# A minibinder against a Mycobacteriaceae cyclase/dehydrase

The binder covers one helix of a cyclase/dehydrase from Mycobacteriaceae, the loop leading into that helix, and neighbouring loops. This surface mixes nonpolar side chains with charged ones, mostly arginines.

Target sequence: MSEVSHSRTIAADAEKIWAVLADFGSLATWADGVDHSCLLGNGSDGDPLGLTRRVQVGRDTFVETIVAFAPPHLLAYDISGVPRSMSASNRWDLRPDDPGRTTVTLTSTVRTKPNPLRPVAERIGARLVAKRSAALLDSLAEHCEETR

Starting binder, a helical design of 93 residues: SSRKERLIREIIEMIREQNQMVDDDVERELRAYLSGSDEAEVAYLFVEAFRNGISEEELIEELRRLDDEQLELLIEQFRRLRRVIEEIKEELQ

Predicted structure:
């Protein structure tokens, strides 16, 4: 298992940042490099667990499903559309610092099933994820600071 | 060793070549193939990494951590990937 974390202080209240993250189908409206996103199911029973979105990034299609939801502090989702032998997930943690300032941490995890090439597959996957996760966090910050 | 360095050079050449062989239509079909088979998944991951800006130097660094047997397994995955790409291109003509 490989894990990559990025943190950034965003000049916005945790509730504002949360509203952006929790609007799960609207990723493409704020995440640079995401070409399209939409909800693929429901959370109509009032429980957001299992709420799923489709995400298009260039040639890559991802399907992301909420597995943890604790407003306004924690959002986590599993990511499909990666190689079949791999699994990935993202976890967002929001920690209010001061009024109008929140530390946001994005933690990305890559796991592969056992095979002779697992160590290199996880390391390459982690390098890819690090690049994408840093960009995603920067987009969130820019969006939240722009729309006060 | 000279054998390890030769195997790594071969892999880097295959990454470059296969990156050039895949356009949008081939990519779509290739992803459908890979959803049903894991026999070339690690090779494809290297091609994806290269496409997303991971440098050859970074890829070589990771390849040097493998032993000769692992490098041979990876080369076999790249050979399978090439065959799949060629078949897809033939069907798309």
């Amino acid at each position: 298992m490989s894990e990559v974390s990025h943190s950034r202080t965003i000049a916005a209240d945790a509730e504002k940042i949360w509203a952006v993250l929790a609007d799960f189908g609207s990723l493409a409206t704020w995440a640079d490099g995401v070409d399209h996103s939409c909800l693929l199911g429901n959370g109509s029973d009032g429980d957001p667990l299992g709420l799923t979105r489709r995400v298009q990034v260039g040639r890559d299609t991802f399907v992301e499903t909420i597995v943890a939801f604790a407003p306004p502090h924690l959002l986590a989702y599993d990511i499909s559309g990666v190689p079949r032998s791999m699994s990935a997930s993202n976890r967002w943690d929001l920690r209010p610092d001061d009024p109008g300032r929140t530390t946001v941490t994005l933690t990305s995890t890559v796991r592969t099933k056992p095979n002779p090439l697992r160590p290199v597959a996880e390391r390459i996957g982690a390098r890819l994820v690090a690049k994408r996760s840093a960009a995603l966090l920067d987009s969130l910050a820019e969006h939240c600071e722009e729309t006060r | 060793s000279s054998r390890k360095e030769r195997l790594i050079r071969e892999i880097i050449e295959m990454i470059r070549e296969q990156n050039q062989m895949v356009d949008d239509d081939v990519e779509r079909e290739l992803r459908a193939y890979l959803s049903g088979s894991d026999e070339a998944e690690v090779a494809y991951l290297f091609v994806e990494a290269f496409r997303n800006g991971i440098s050859e130097e970074e890829l070589i660094e990771e390849l040097r951590r493998l032993d000769d047997e692992q490098l041979e397994l990876l080369i076999e995955q790249f050979r399978r990937l090439r065959r799949v790409i060629e078949e897809i291109k033939e069907e798309l003509q």

All structures and binding changes here come from computational prediction, and none is measured. Each step alters the incumbent, the best design so far. Residues belong to the binder unless marked as the target's.

## The target helix and its flanking loops

Step 1 combines S35R, F50Y and R65G. S35 grazes target R84, F50 has no stable contact, and R65 lies against the like-charged target R123. According to the prediction, the set makes the binder no better or worse at holding the target, so the incumbent stays. R35 makes a backbone hydrogen bond to target R84, Y50 finds no partner, and G65 hardly reaches target R123. Reduced repulsion may be offset by lost packing.

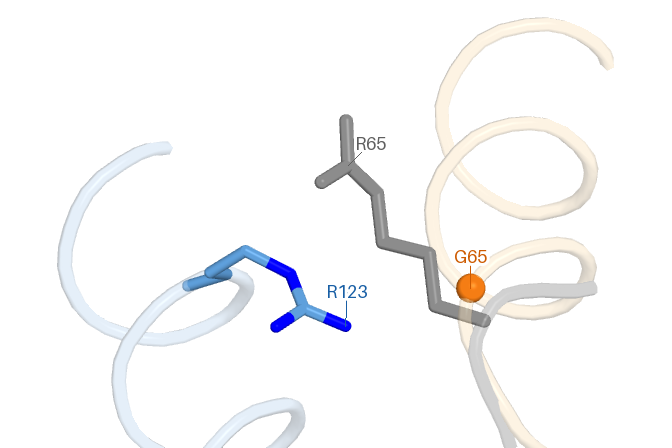
R65G beside target R123, with the old side chain gray, the new residue orange and the target blue. The close-ups each come from a single predicted structure, whose polar contacts are dashed; the text follows the consensus of the predictions, so the two can differ.

Step 2 makes R31Q and L66Y. R31 forms a salt bridge with target D60, and loop residue L66 rests on target V120. Against the incumbent, the pair likely loses on binding and is dropped. Q31 hydrogen-bonds to target D60 and Y66 touches target V120 and R123, while E58 and E61 lose their salt bridges to target R127. The bulkier ring may displace helix 4, though either substitution could be responsible.

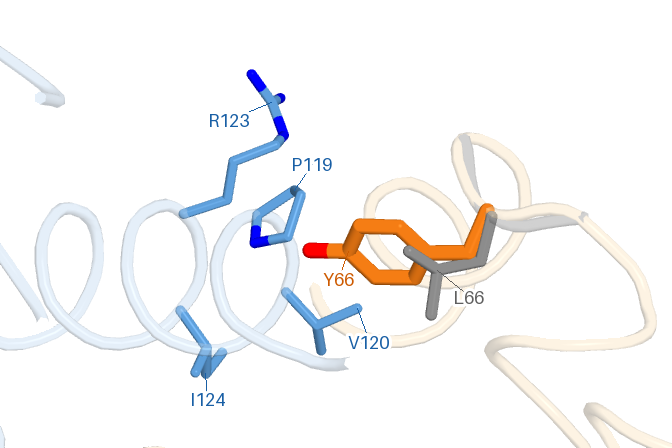
L66Y near target V120, R123 and I124, with the old binder laid onto the new pose.

Step 3 introduces E41L and Q70E. E41, in helix 3, touches target P83 and hydrogen-bonds to target R84 and S85; Q70, in helix 5, bonds to the backbone of target P116. The modelled effect is a probable improvement, and this becomes the incumbent. L41 sits against target P83 and M86, E70 meets target L117, and D38 gains a hydrogen bond to target S85. Leucine plausibly suits this nonpolar patch, but its effect is not separated from that of E70.

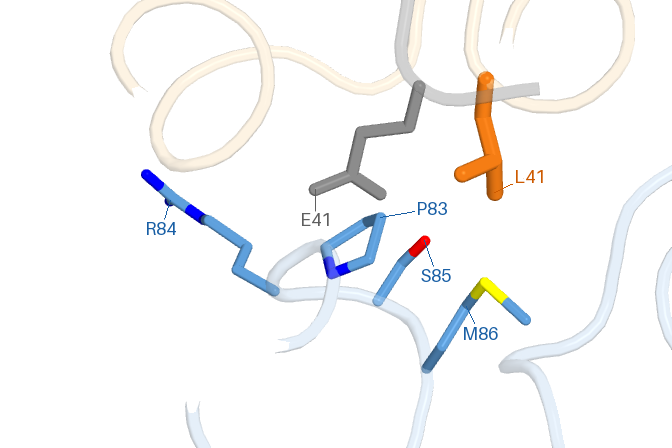
E41L beside target P83, R84, S85 and M86.

Step 4 tries R28S, D38E and V42T. R28 brushes target R59, D38 bonds to target S85, and V42 contacts target L117 and A121. The prediction has the binder holding the target about as well as before, and nothing is kept. S28 skims target R59 and D60, E38 touches target S85 and pairs with target K113, and T42 retains valine's contacts, probably through its similar shape. The new salt bridge brings no evident benefit.

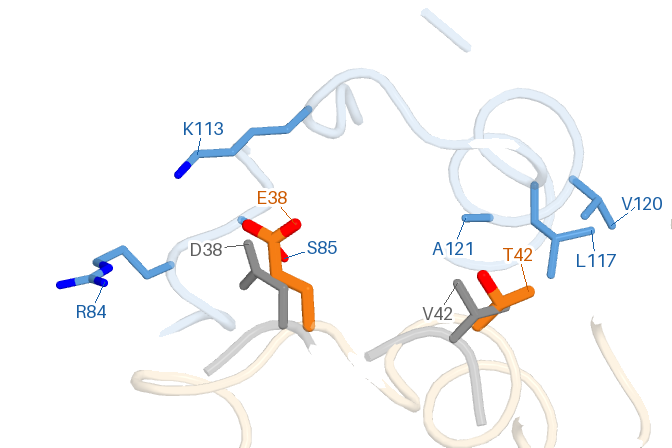
V42T and D38E with target S85, K113, L117 and A121.

## Around target L128

Step 5 pairs D25E with N52E. D25 has no lasting contact, while N52, in helix 3, leans on target L128. This likely ties with the incumbent on binding and is set aside. E25 remains unengaged, E52 still touches target L128, and both E52 and E48 form salt bridges with target R132. Such pairs may barely repay the cost of shedding water.

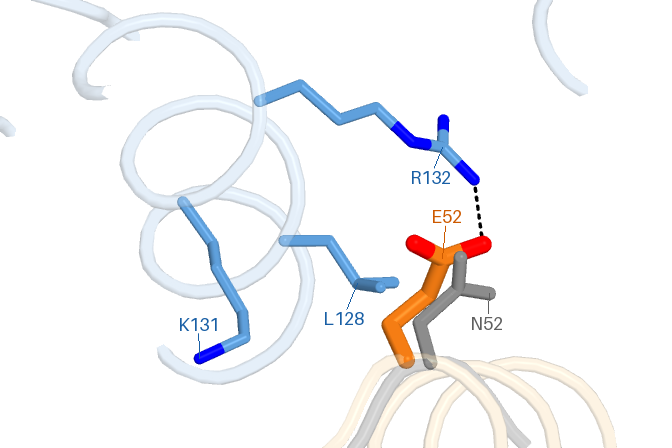
N52E near target L128, K131 and R132.

Step 6 makes D23N, E27D and A49G. D23 has no steady partner, E27 touches target R59 near the like-charged target D60, and A49 contacts target L128. The computed result is a probable wash, leaving the incumbent in place. N23 adds no contact, D27 loses the packing but stays near target D60, and G49 only grazes target L128. The lost contacts appear to matter little.

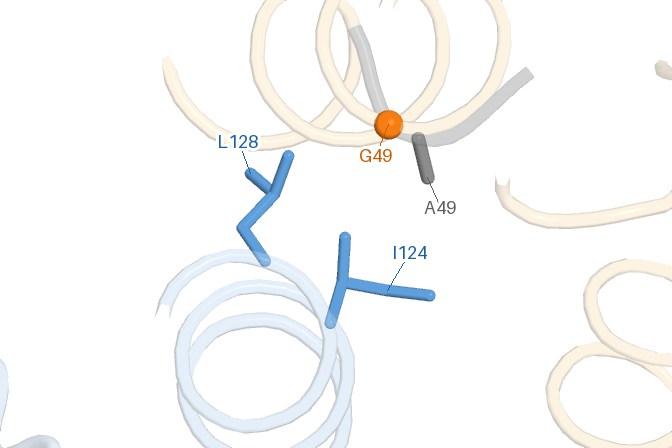
A49G beside target I124 and L128.

## The loop around target R84

Step 7 tries G36V and S37G at the end of helix 2. G36 scarcely meets target R84, and S37 has no regular contact. The predicted hold on the target is neither better nor worse, so neither is retained. V36 makes a backbone hydrogen bond to target R84, G37 stays free, and D38 exchanges its bond to target S85 for packing. Gain and loss may cancel.

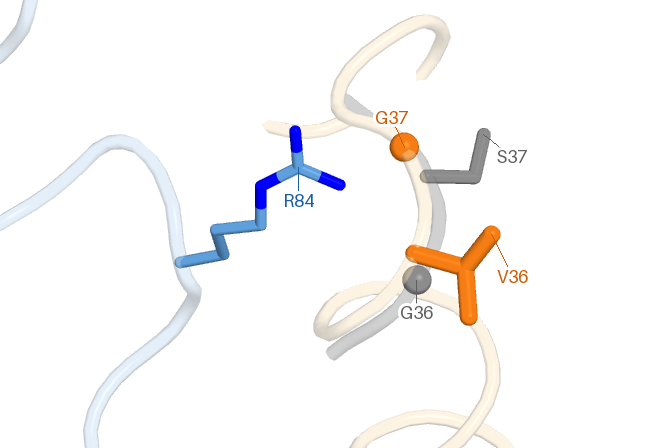
G36V and S37G near target R84.

Step 8 combines S35W and D38S. S35 lightly touches target R84, and D38 bonds to target S85. Against the incumbent, binding is likely tied, and the pair is left behind. W35 lies against target R84, while S38 hardly reaches target S85. Added packing may compensate for the missing hydrogen bond.

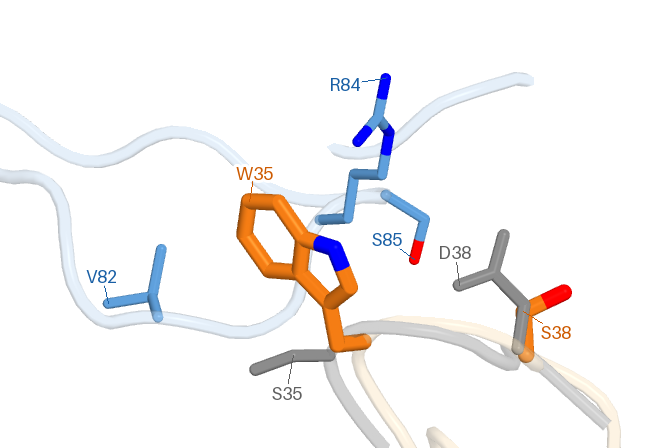
S35W and D38S with target V82, R84 and S85.

## Helix 2 and the contacts along the target helix

Step 9 introduces D23N, R31A and L66F. D23 is unengaged, R31 pairs with target D60 and bonds to the backbone of target G81, and L66 covers target V120. The modelled effect is a probable large impairment, and the incumbent stands. Neither N23 nor A31 holds a contact, and F66 touches target L117 and V120. E61 loses its salt bridge to target R127, and E62 its packing against target R123. As in step 2, the cause could be a reduced contribution from position 31, an aromatic ring at 66, or both.

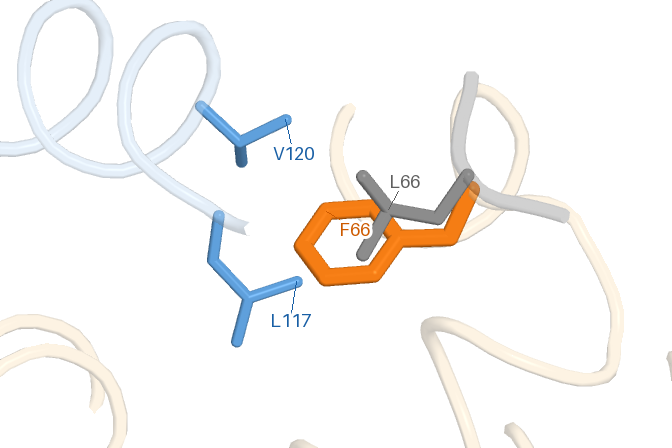
L66F beside target L117 and V120.

Step 10 makes D25E, R31L and V42T. D25 has no partner, R31 engages target D60 and G81, and V42 rests on target L117 and A121. According to the prediction, the binder holds the target better, and all three enter the incumbent. E25 stays free and T42 keeps the same neighbours, while L31 settles on target V82 and P83. L34 also reaches target P83 and E48 pairs with target R132, although L41 leaves target M86 and A49 loosens from target L128. A nonpolar cluster around the proline may outweigh the lost contacts, but no substitution is tested alone.

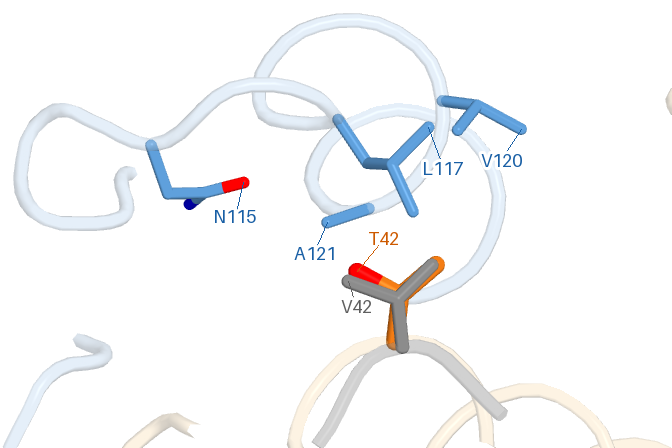
V42T among target N115, L117, V120 and A121.

Step 11 pairs N19A with R65K. N19, in helix 1, makes no stable contact; R65, in helix 4, lies against target R123. The pair likely wins on binding against the incumbent and is carried forward. A19 has no partner either, and K65 no longer presses on target R123 but sits near its positive charge and that of target R127. E48 also stops touching target L128. These contacts do not clearly explain the gain.

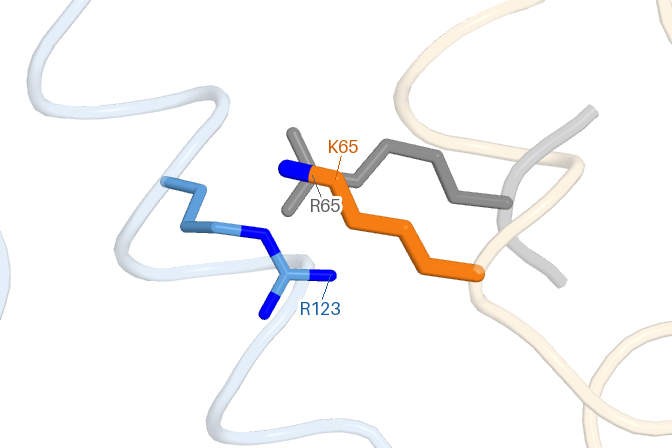
R65K beside target R123.

Step 12 tries S35Y and L74K. S35 now makes a backbone hydrogen bond to target R84, and L74, in helix 5, contacts target L117. The computed outcome is a probable severe impairment, so both are discarded. The variant cannot be placed reliably on the target, leaving its contacts unknown. Since large residues at 35 are tolerated in steps 1 and 8, a charge against nonpolar target L117 is a plausible cause, though an unproven one.

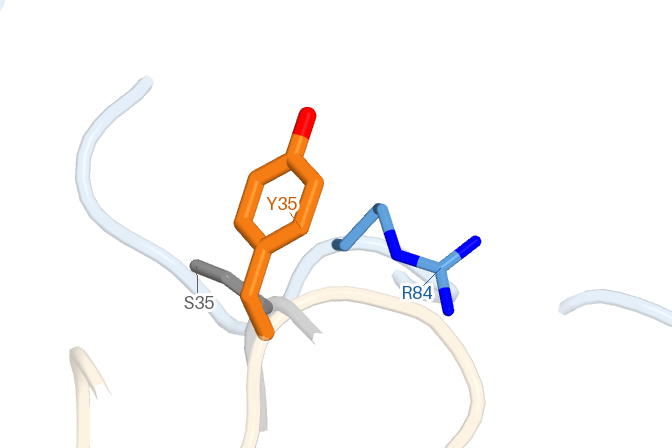
S35Y near target R84, with the variant laid onto the earlier design's pose.

Step 13 combines L31V and E62T. L31 touches target P83, while E62 lies on target I124 and forms salt bridges with target R123 and R127. The binder is predicted to hold the target about equally well, and the incumbent remains. V31 covers target V82 and P83, T62 only skims the target helix, and E61 loses its bridge to target R127. New hydrogen bonds from L34 and S35 to target S85 and R84 may compensate, or these salt bridges may contribute little.

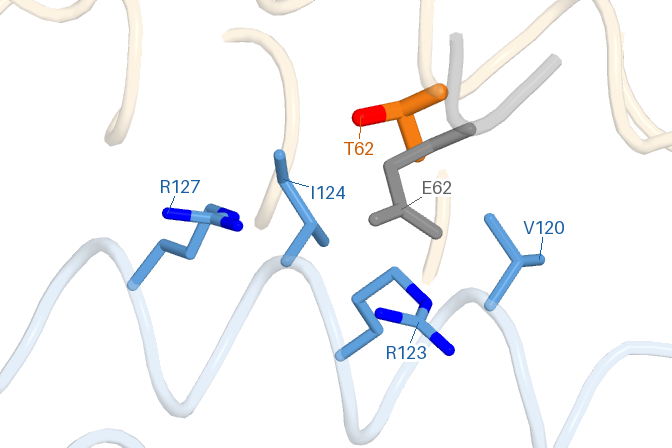
E62T with target V120, R123, I124 and R127.

Step 14 makes R28S, G36V and K65T. R28 is close to target R59, G36 has no steady contact, and K65 is near target R123 and R127. The set likely ties on binding and is not adopted. S28 touches target R59, V36 makes a backbone hydrogen bond to target R84, and T65 bonds to target R123. The removed like-charge pairings perhaps cost little because long, flexible side chains can avoid one another.

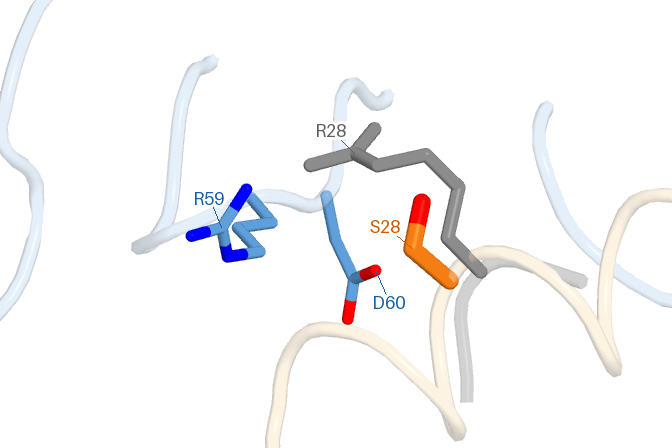
R28S near target R59 and D60.

## The middle of helix 3

Step 15 introduces L45M and A49F. L45 sits on target M86 and A121, and A49 just brushes target I124 and L128. The modelled effect is a probable large impairment, and the incumbent is kept. M45 retains leucine's partners, while F49 spreads over target A121, I124, G125 and L128. Despite some new contacts elsewhere, L31 and L34 lose target P83, and T42 loses target A121. The ring may wedge the surfaces apart, although M45 could share the responsibility.

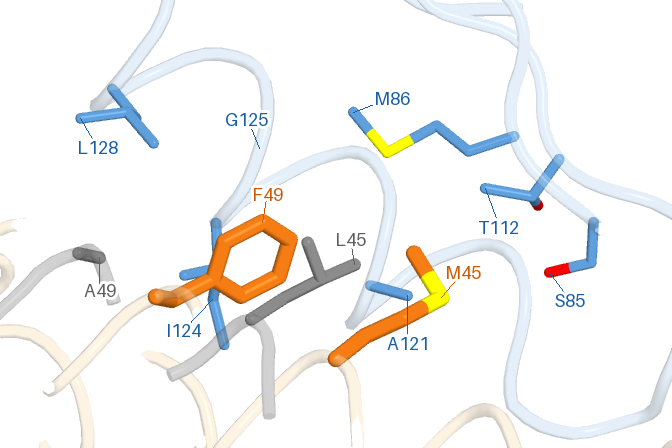
L45M and A49F with target M86, A121, I124, G125 and L128.

## The whole interface

The best design comes from step 11 and carries N19A, D25E, R31L, E41L, V42T, R65K and Q70E. Its interface is confidently modelled, and its predicted binding is far better than that of the starting binder.

Final sequence: SSRKERLIREIIEMIREQAQMVDDEVERELLAYLSGSDEALTAYLFVEAFRNGISEEELIEELRKLDDEELELLIEQFRRLRRVIEEIKEELQ

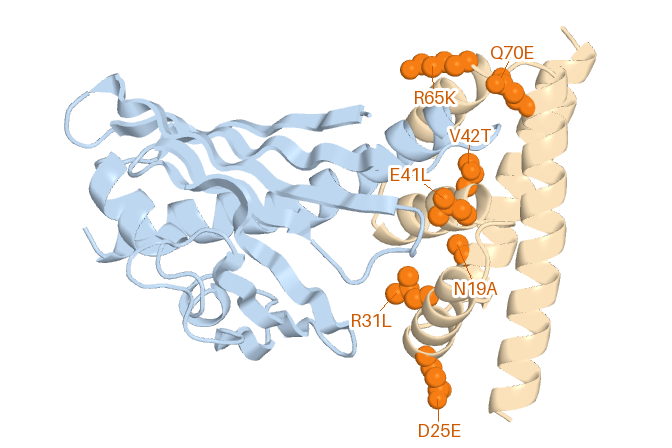
The final complex, with the target pale blue, the binder pale orange and side chains that differ from the start as orange spheres.

The predictions favor nonpolar cover over two target patches. Around target P83, that means leucine or valine at 31, together with L34, L41 and Y44. Across target M86, L117, V120, A121 and I124, it means valine or threonine at 42, plus L45, F46, L66 and L74.

Acidic E48, E58, E61 and E62 complement target R132, R127 and R123, although variants with extra salt bridges only tie, as does one lacking E62. Positions 28, 36 and 38 appear tolerant.

The predictions disfavor designs with a bulky residue at 49, lysine at 74, or an aromatic at 66 alongside glutamine or alanine at 31. Each warning rests on combined substitutions, but together they suggest preserving the fit of both nonpolar patches before adding contacts.